# Tuning a nanobody against a DUF1398 family protein

The target is a DUF1398 family protein from Bacillaceae.

Target sequence: MLDELSQRGINEYEIEVATGQATYKGVYKEFKTDSQVNLVVSDNFNRKKVLAAIANISLPFLAFLQEIAEAGIVSYRVLIQEKKVLYLGARGEEIEEQLKI

Starting nanobody, numbered sequentially along the chain: QVQLVESGGGLVQPGGSLRLSCAASGSIFRRYTHGWYRQAPGKQRELVAHITSSGSTNYADSVKGRFTISRDNAKNTVYLQMNSLKPEDTAVYYCNEERGGLRGEGLVDDDGYGSWGQGTQVTVSS

In silico complex, binder last:
């Protein structure tokens, strides 16, 4: 899955949590999706709640976005080569996830 | 391209039952996770239940034991059987076909526009 994106020349993508909008970036191209949802991102960053959402691999994508929005995440970036996700809160809070392929 | 049409909502007394249906078209139905979500006035949309491509189910705590999600791959249809309904279950119910994958990687090939239906109203009132 991430390997397929890499083979298409995509190096990273970013998700805006409030909308579910994705921005895919490669060397020569950038592509944005439309908004999927309209969520309220909490003012209160909750690291424990973010980690719980990350650990629940059975969450559908939109339910995952709702959980991390309630935990104060505004966006996240997926670094495809590193298989890493960087989560960002409104005041610069950061959480890192290492993807298992 | 995915189109989802919910039906089966209505007005029912507390303790009653309803069965919601979601007919899907424009996708390979059996490959995707499907879910039921609901939105009450003044609240955000919340997950009620989902069923994975392998048939595994999950439920919100508030409906566990009362609601059952199922699907019929031959009819491209997802169902929500709602028993022992309470006034708190009053909401518009939406079905969804998940296209995002684990962290959004699936959206690159998805137009995204047809992943929700228009919703069906469920009203539980004495």
């Amino acid at each position: 899955m991430l390997d397929e994106l890499s083979q298409r020349g995509i190096n990273e993508y970013e998700i805006e949590v409030a909308t579910g909008q994705a921005t895919y970036k490669g060397v020569y191209k950038e592509f944005k999706t439309d908004s999927q949802v309209n969520l309220v991102v909490s003012d209160n960053f909750n690291r424990k709640k973010v980690l719980a959402a990350i650990a629940n691999i059975s969450l559908p994508f939109l339910a995952f976005l709702q959980e991390i929005a309630e935990a104060g995440i505004v966006s996240y970036r997926v670094l495809i080569q590193e298989k890493k996700v960087l989560y960002l809160g409104a005041r610069g809070e950061e959480i890192e996830e290492q993807l298992k392929i | 391209q995915v189109q989802l049409v919910e039906s089966g909502g209505g007005l029912v007394q507390p303790g009653g039952s309803l069965r919601l249906s979601c007919a899907a078209s424009g996708s390979i139905f059996r490959r995707y996770t499907h879910g039921w979500y609901r939105q009450a006035p003044g609240k955000q949309r919340e997950l009620v239940a989902h069923i994975t491509s392998s048939g595994s189910t999950n439920y919100a705590d508030s409906v566990k034991g009362r609601f059952t999600i199922s699907r019929d791959n031959a009819k491209n249809t997802v169902y929500l059987q709602m028993n022992s309904l309470k006034p708190e279950d009053t909401a518009v119910y939406y079905c969804n076909e998940e296209r995002g994958g684990l962290r959004g990687e699936g959206l690159v090939d998805d137009d995204g526009y047809g992943s929700w239906g228009q919703g069906t109203q469920v009203t539980v009132s004495s």

All structures and effects on binding described here come from computation, not experiment.

## Round 1: E98V

The CDR3 mutation E98V is predicted to destabilize the complex severely. The nanobody's Glu98 lies against the target's Pro60 and Phe61, where a loop enters a helix, and hydrogen bonds to the Phe61 backbone. Valine is shorter and cannot make that bond, which may matter, but the mutant's placement is too uncertain to tell.

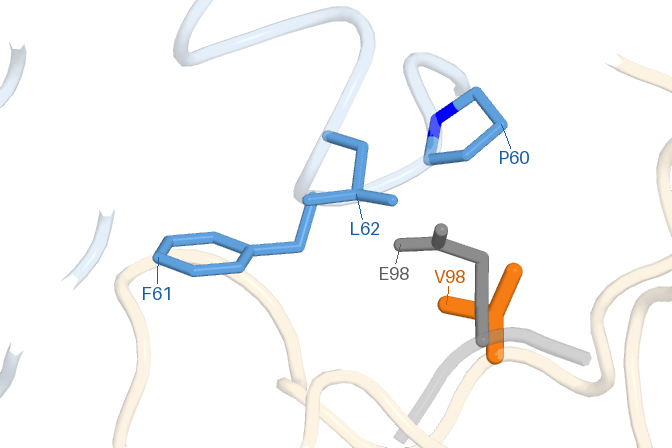
E98V beside target Pro60, Phe61 and Leu62, with the old side chain gray, the new one orange and target residues blue, as in all close-ups. Here and below, any dashes link polar atoms that lie close in one sampled model; the description keeps to bonds found in a majority of the models.

## Round 2: R103K and L107M

Together, R103K and L107M in CDR3 are predicted to destabilize the complex. Arg103 packs against the target's Phe64 and Tyr76, hydrogen bonds to Tyr87 and the Ile54 backbone, and forms a salt bridge with Glu97. Its own backbone bonds to target Tyr13 and Tyr76. The nanobody's Leu107 rests on target Tyr24 and Phe61.

Lysine keeps the charge but lacks arginine's flat, multidirectional hydrogen-bonding group, and methionine is more flexible than leucine. No reliable binding mode emerges, and neither mutation can be blamed alone.

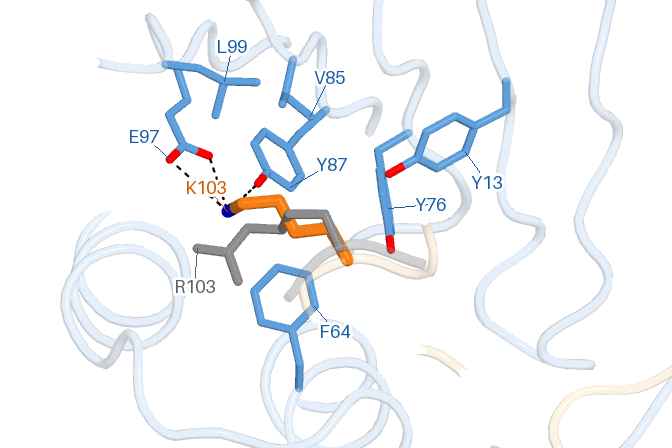
R103K with target Tyr13, Phe64, Tyr76, Tyr87 and Glu97 among the surrounding residues.

## Round 3: H50S

A large stabilization of the complex is predicted for H50S, in CDR2. Serine touches the target's Pro60, as histidine does, so the gains appear nearby. The nanobody's Thr52 now packs against target Ser58, and its Asn58 hydrogen bonds to target Asn56 and the Ser58 backbone. Removing the bulky ring probably lets CDR2 settle closer to this target loop. Ser50 enters the working design.

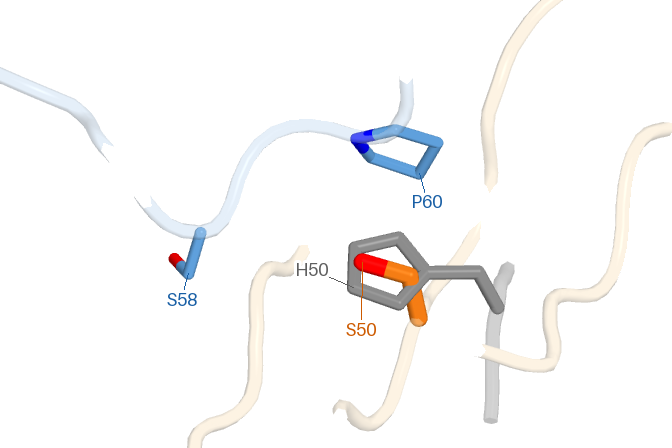
H50S next to target Ser58 and Pro60.

## Round 4: E98R

E98R is predicted to destabilize the complex greatly. It replaces the CDR3 acid beside target Pro60 and Phe61 with a long, positive side chain, and the nanobody can no longer be placed with confidence. The first backbone NH groups of a helix generally welcome a carboxylate, which neither arginine nor valine supplies, so this site may prefer an acid.

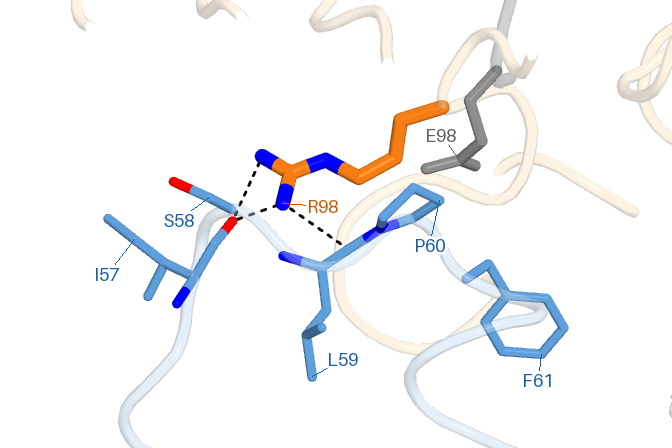
E98R alongside the target stretch from Ile57 to Phe61.

## Round 5: R103V

With R103V, the predicted complex is far less stable. Valine retains the CDR3 backbone bonds to target Tyr13 and Tyr76 and touches Val78, but arginine's links to Ile54, Tyr87 and Glu97 disappear, as does its packing on Phe64 and Tyr76. The nanobody's Asn58 also loses its bond to the target's Ser58 backbone. A short hydrocarbon apparently cannot serve a pocket with both aromatic and polar partners.

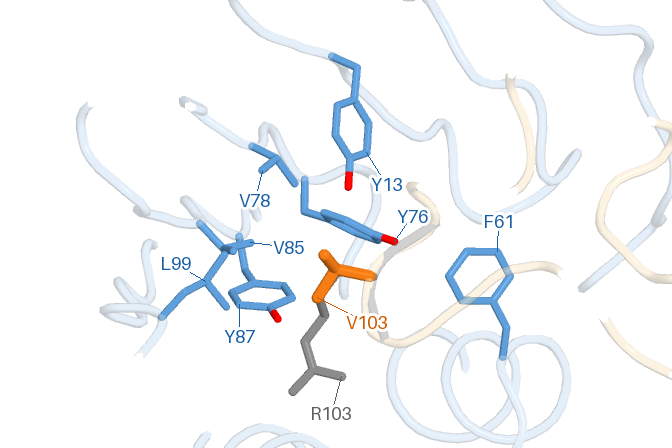
R103V near target Tyr13, Tyr76, Val78 and Tyr87.

## Round 6: D111G

D111G leaves the predicted stability of the complex essentially unchanged. Neither aspartate nor glycine at this CDR3 position holds a lasting contact with the target, so the side chain seems to contribute little here. The nanobody's Leu107 loses its contact with target Ala22 at no evident cost. The working design keeps Asp111.

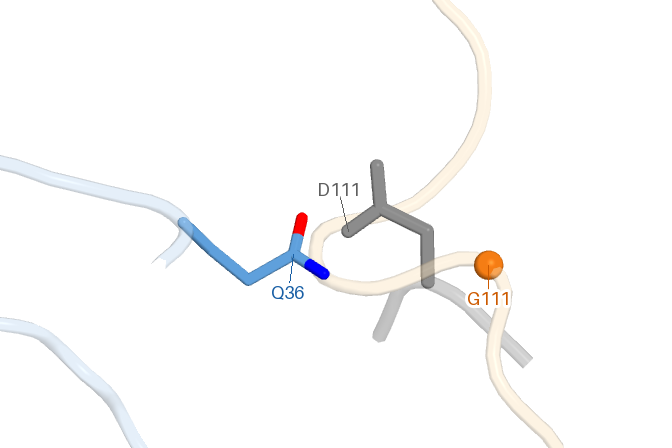
D111G near target Gln36.

## Round 7: L102Y

The complex is predicted to be about as stable with L102Y as without it. In CDR3, leucine's packing on target Ile57 gives way to a tyrosine that touches Leu99 and hydrogen bonds to Glu97. Elsewhere, the nanobody gains contacts with target Leu2, Thr33 and Leu59, while its Glu98 lets go of Phe61 and its Tyr113 leaves Gln36. Gains and losses appear to cancel, and Leu102 stays.

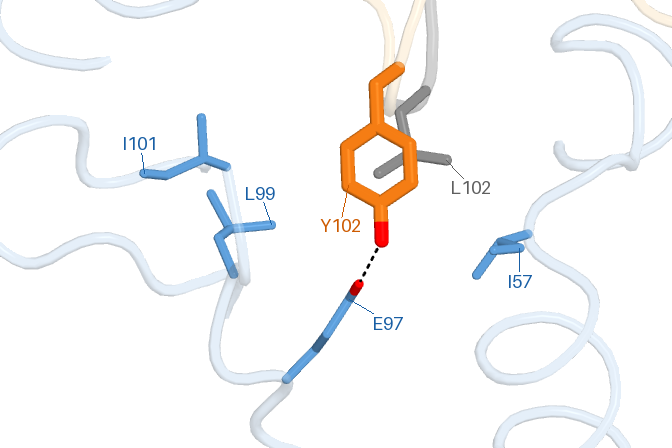
L102Y with target Ile57, Glu97, Leu99 and Ile101.

## Round 8: R103W

R103W is predicted to destabilize the complex sharply. Tryptophan could in principle suit the aromatic target residues around this CDR3 position, but it is rigid, wide and unable to form the salt bridge with target Glu97. The model finds no dependable arrangement. Alongside the valine result, this suggests that hydrophobicity cannot substitute for arginine's reach and polar tip.

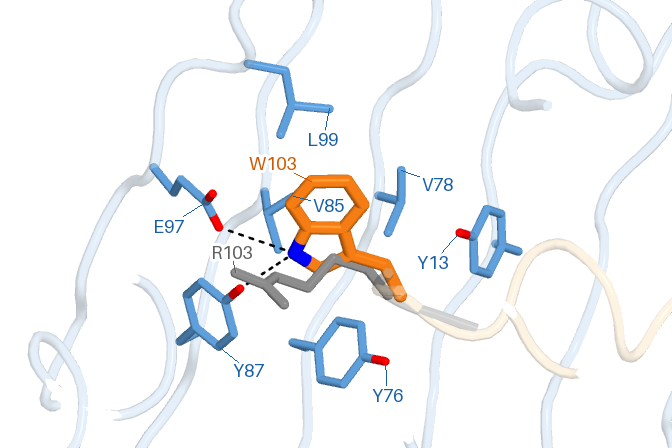
R103W among target residues including Tyr13, Tyr76, Tyr87 and Glu97.

## Round 9: Y113F

Y113F, which removes a hydroxyl from CDR3, is predicted to stabilize the complex. In the working design, Tyr113 hydrogen bonds to the target's Gly20 backbone and packs against Gly20, Gln36, Val37, Phe61 and Leu65. Phenylalanine gives up Gly20, keeps the others and adds Leu62. The nanobody's Asp111 also meets target Thr33 and bonds to the Asp34 backbone, although this brings like charges close.

A purely nonpolar ring plausibly sits better on this largely hydrophobic patch, showing that a hydrogen bond can be worth giving up. Phe113 is carried forward.

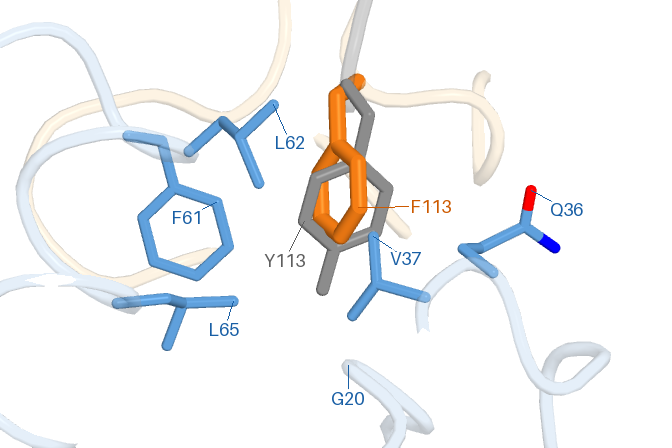
Y113F with target Gly20, Gln36, Val37, Phe61, Leu62 and Leu65.

## Round 10: G100Y

Destabilization of the complex is the prediction for G100Y. The CDR3 glycine only grazes target Phe61, whereas tyrosine packs against it, and the nanobody's Glu105 gains contacts with target Leu2 and Leu5. These added contacts do not explain the decline. The loop may need glycine's backbone freedom.

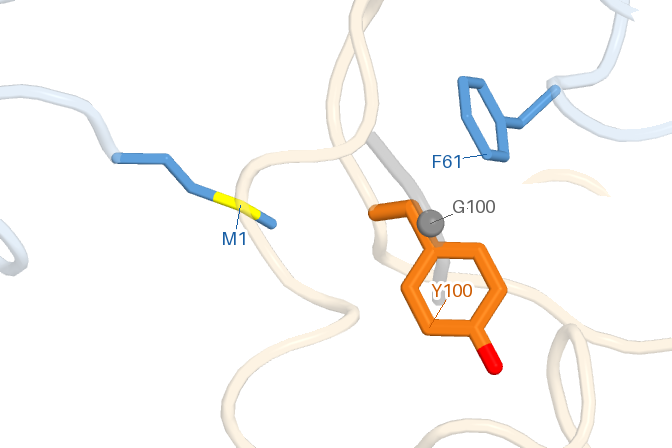
G100Y near target Met1 and Phe61.

## Round 11: F113E

F113E is predicted to destabilize the complex. The CDR3 ring's packing on target Gln36, Val37, Phe61, Leu62 and Leu65 vanishes, and glutamate finds no steady partner. The nanobody's Asp111 also loses target Thr33 and Asp34, though its Leu107 gains Tyr24. A charged group is probably a poor match for this greasy surface.

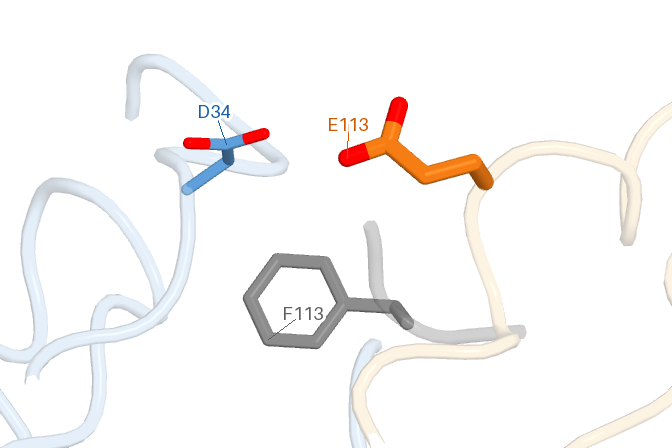
F113E near target Asp34, with the old binder overlaid on the new pose.

## Round 12: G104R

The predicted complex is strongly destabilized by G104R. In CDR3, Gly104 bonds through its backbone to target Tyr24. The new arginine instead packs against target Phe64, Tyr76, Val85, Glu97 and Leu99, with a backbone bond to Tyr76 and a salt bridge to Glu97.

That is largely the site Arg103 occupies in the working design. Arg103 now loses its backbone bonds to target Tyr13 and Tyr76 and moves onto Ile57, which the nanobody's Leu102 leaves. The loop seems to slip out of register, outweighing the new contacts.

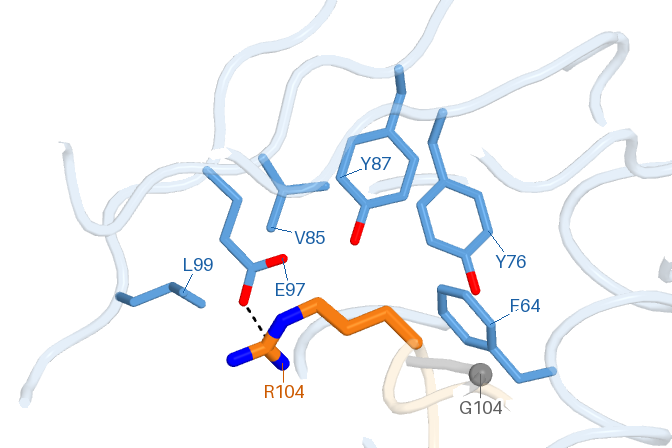
G104R near target Phe64, Tyr76, Glu97 and Leu99, with the old binder superimposed on the new pose.

## Round 13: T52V

T52V, in CDR2, is predicted to destabilize the complex substantially. Valine resembles threonine in shape and still touches target Ser58. However, the nanobody's Asn58 trades its hydrogen bonds to that serine for simple packing, and its Asp111 loses the bond to the target's Asp34 backbone. New contacts from nanobody Thr33 to target Pro60, and from Ser50 to the target's Ser58 backbone, do not compensate. Threonine's hydroxyl may help organize this polar region, though it makes no direct bond to the target.

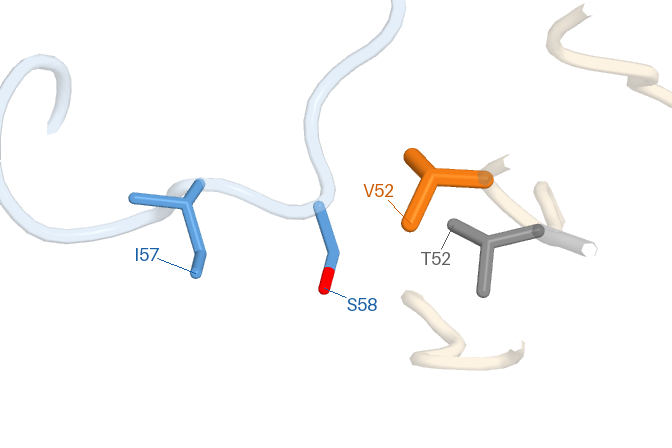
T52V beside target Ile57 and Ser58.

## Round 14: E105D and L107M

Combining E105D and L107M in CDR3 is predicted to make the complex less stable. Aspartate preserves glutamate's packing on target Met1 and Tyr13 and its backbone bond to Tyr13. Methionine keeps target Phe61 but loses leucine's contact with Ala22 and its backbone bond to Tyr24. The nanobody also sheds contacts with target Ile57, Thr33 and Asp34. L107M appears in round 2 as well, but never alone, so its share of the loss is unknown.

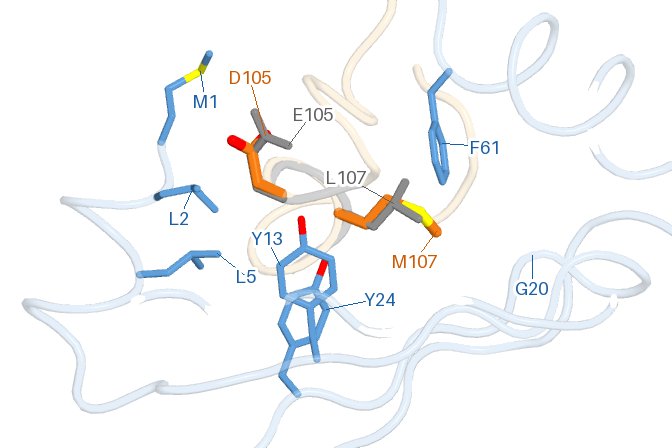
E105D and L107M with target residues including Met1, Tyr13, Tyr24 and Phe61.

## Round 15: G104Y

G104Y brings a large predicted destabilization of the complex. Tyrosine touches target Leu99, but glycine's backbone bond to Tyr24 is gone. The flanking CDR3 residues Arg103 and Glu105 both lose their backbone bonds to target Tyr13, and Arg103 gains packing on Ile54. As with arginine at position 104, a large side chain seems to prevent the loop from lying properly against the target's strands.

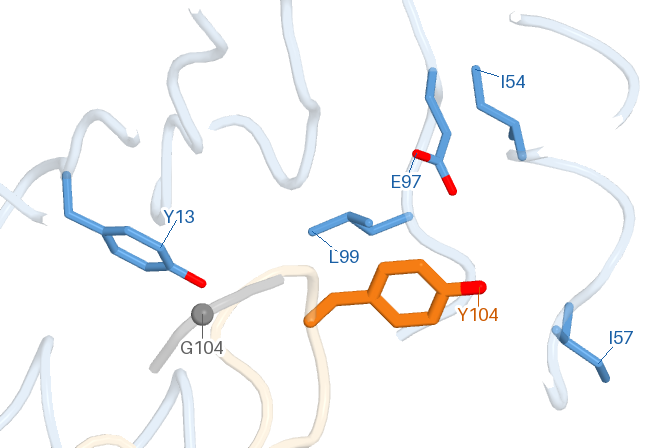
G104Y near target Tyr13, Ile54 and Leu99, with the old binder laid over the new pose.

## Round 16: S50H and L102P

S50H and L102P together are predicted to destabilize the complex heavily. Restoring histidine in CDR2 preserves contact with target Pro60, but the round 3 gains at target Asn56 and Ser58 are lost. In CDR3, proline abandons leucine's packing on target Ile57 and merely brushes Phe61 and Phe64. Round 3 suggests that histidine accounts for at least part of the damage, while proline's separate effect is untested.

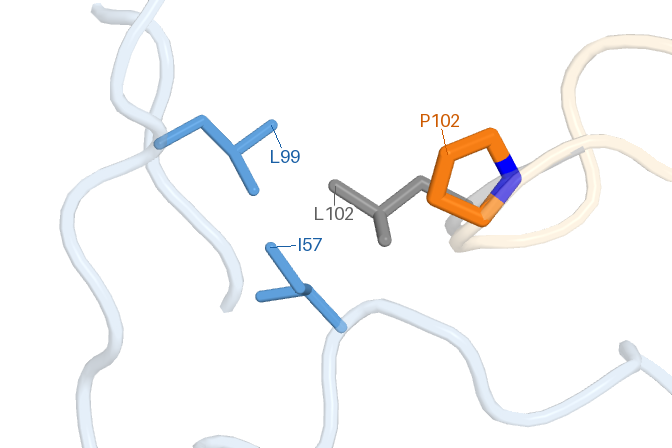
L102P near target Ile57 and Leu99.

## Round 17: E98D and V108Y

The CDR3 pair E98D and V108Y is predicted to stabilize the complex. In the working design, Glu98 only packs on target Pro60, whereas the shorter aspartate also recovers the hydrogen bond to the Phe61 backbone. Tyr108 keeps valine's contacts with target Leu5, Arg8, Tyr24 and Phe31, including the backbone bond to Tyr24, and extends to Ile10. The nanobody's Arg103 loses its packing on target Tyr76.

A better-placed acid and fuller hydrophobic coverage could each help, but their effects cannot be separated. Both mutations are kept.

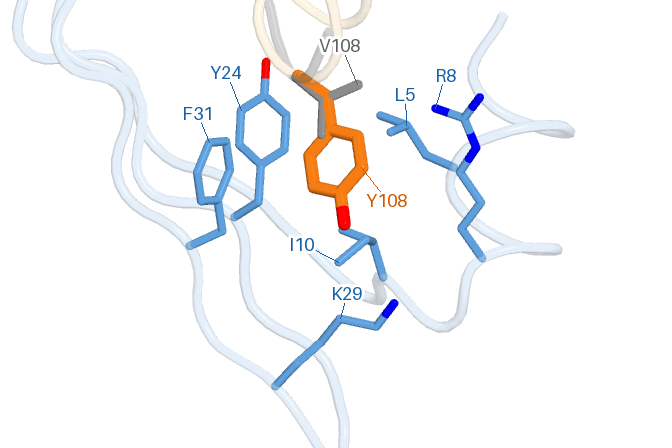
V108Y with target Leu5, Arg8, Ile10, Tyr24, Lys29 and Phe31.

## The final design

The best design carries H50S, E98D, V108Y and Y113F. Its complex is confidently modelled and predicted to be far more stable than the starting one.

Final sequence: QVQLVESGGGLVQPGGSLRLSCAASGSIFRRYTHGWYRQAPGKQRELVASITSSGSTNYADSVKGRFTISRDNAKNTVYLQMNSLKPEDTAVYYCNEDRGGLRGEGLYDDDGFGSWGQGTQVTVSS

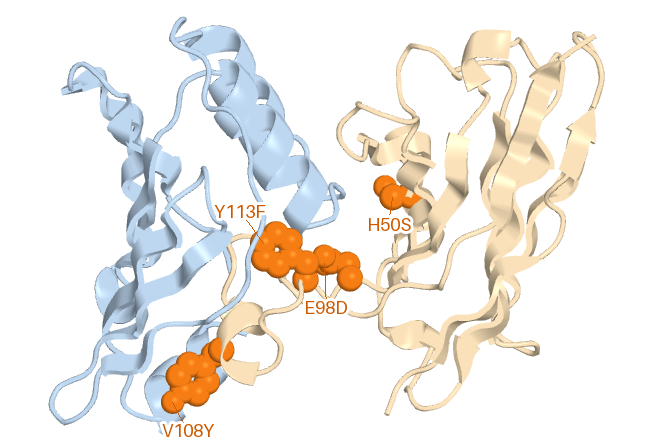
The final complex, with the target pale blue, the nanobody pale orange and side chains that differ from the start as orange spheres.

## What this target wants from a binder

The predictions favor a CDR3 anchored by Arg103, which reaches target Glu97, Tyr87 and the Ile54 backbone. They favor glycine at 104, apparently so the loop's backbone can bond to target Tyr13 and Tyr24, and glycine over tyrosine at 100. Position 98 does best with an acid, near the start of the target's Phe61 helix.

Phenylalanine is the preferred residue at 113, facing target Val37, Leu62 and Leu65. Tyrosine at 108 fits the patch around target Leu5, Ile10 and Phe31, although its benefit is seen only alongside Asp98. In CDR2, a small Ser50 and a polar Thr52 support Asn58's hydrogen bonds to the target's Asn56–Ser58 loop. Position 102 tolerates tyrosine, and 111 tolerates glycine in the background tested.

The predictions argue against hydrophobic replacements for Arg103, bulk at 50 or 104, valine at 52, valine or arginine at 98, and an acid at 113. Added contacts do not ensure a predicted gain, especially when they displace the loop's existing backbone bonds.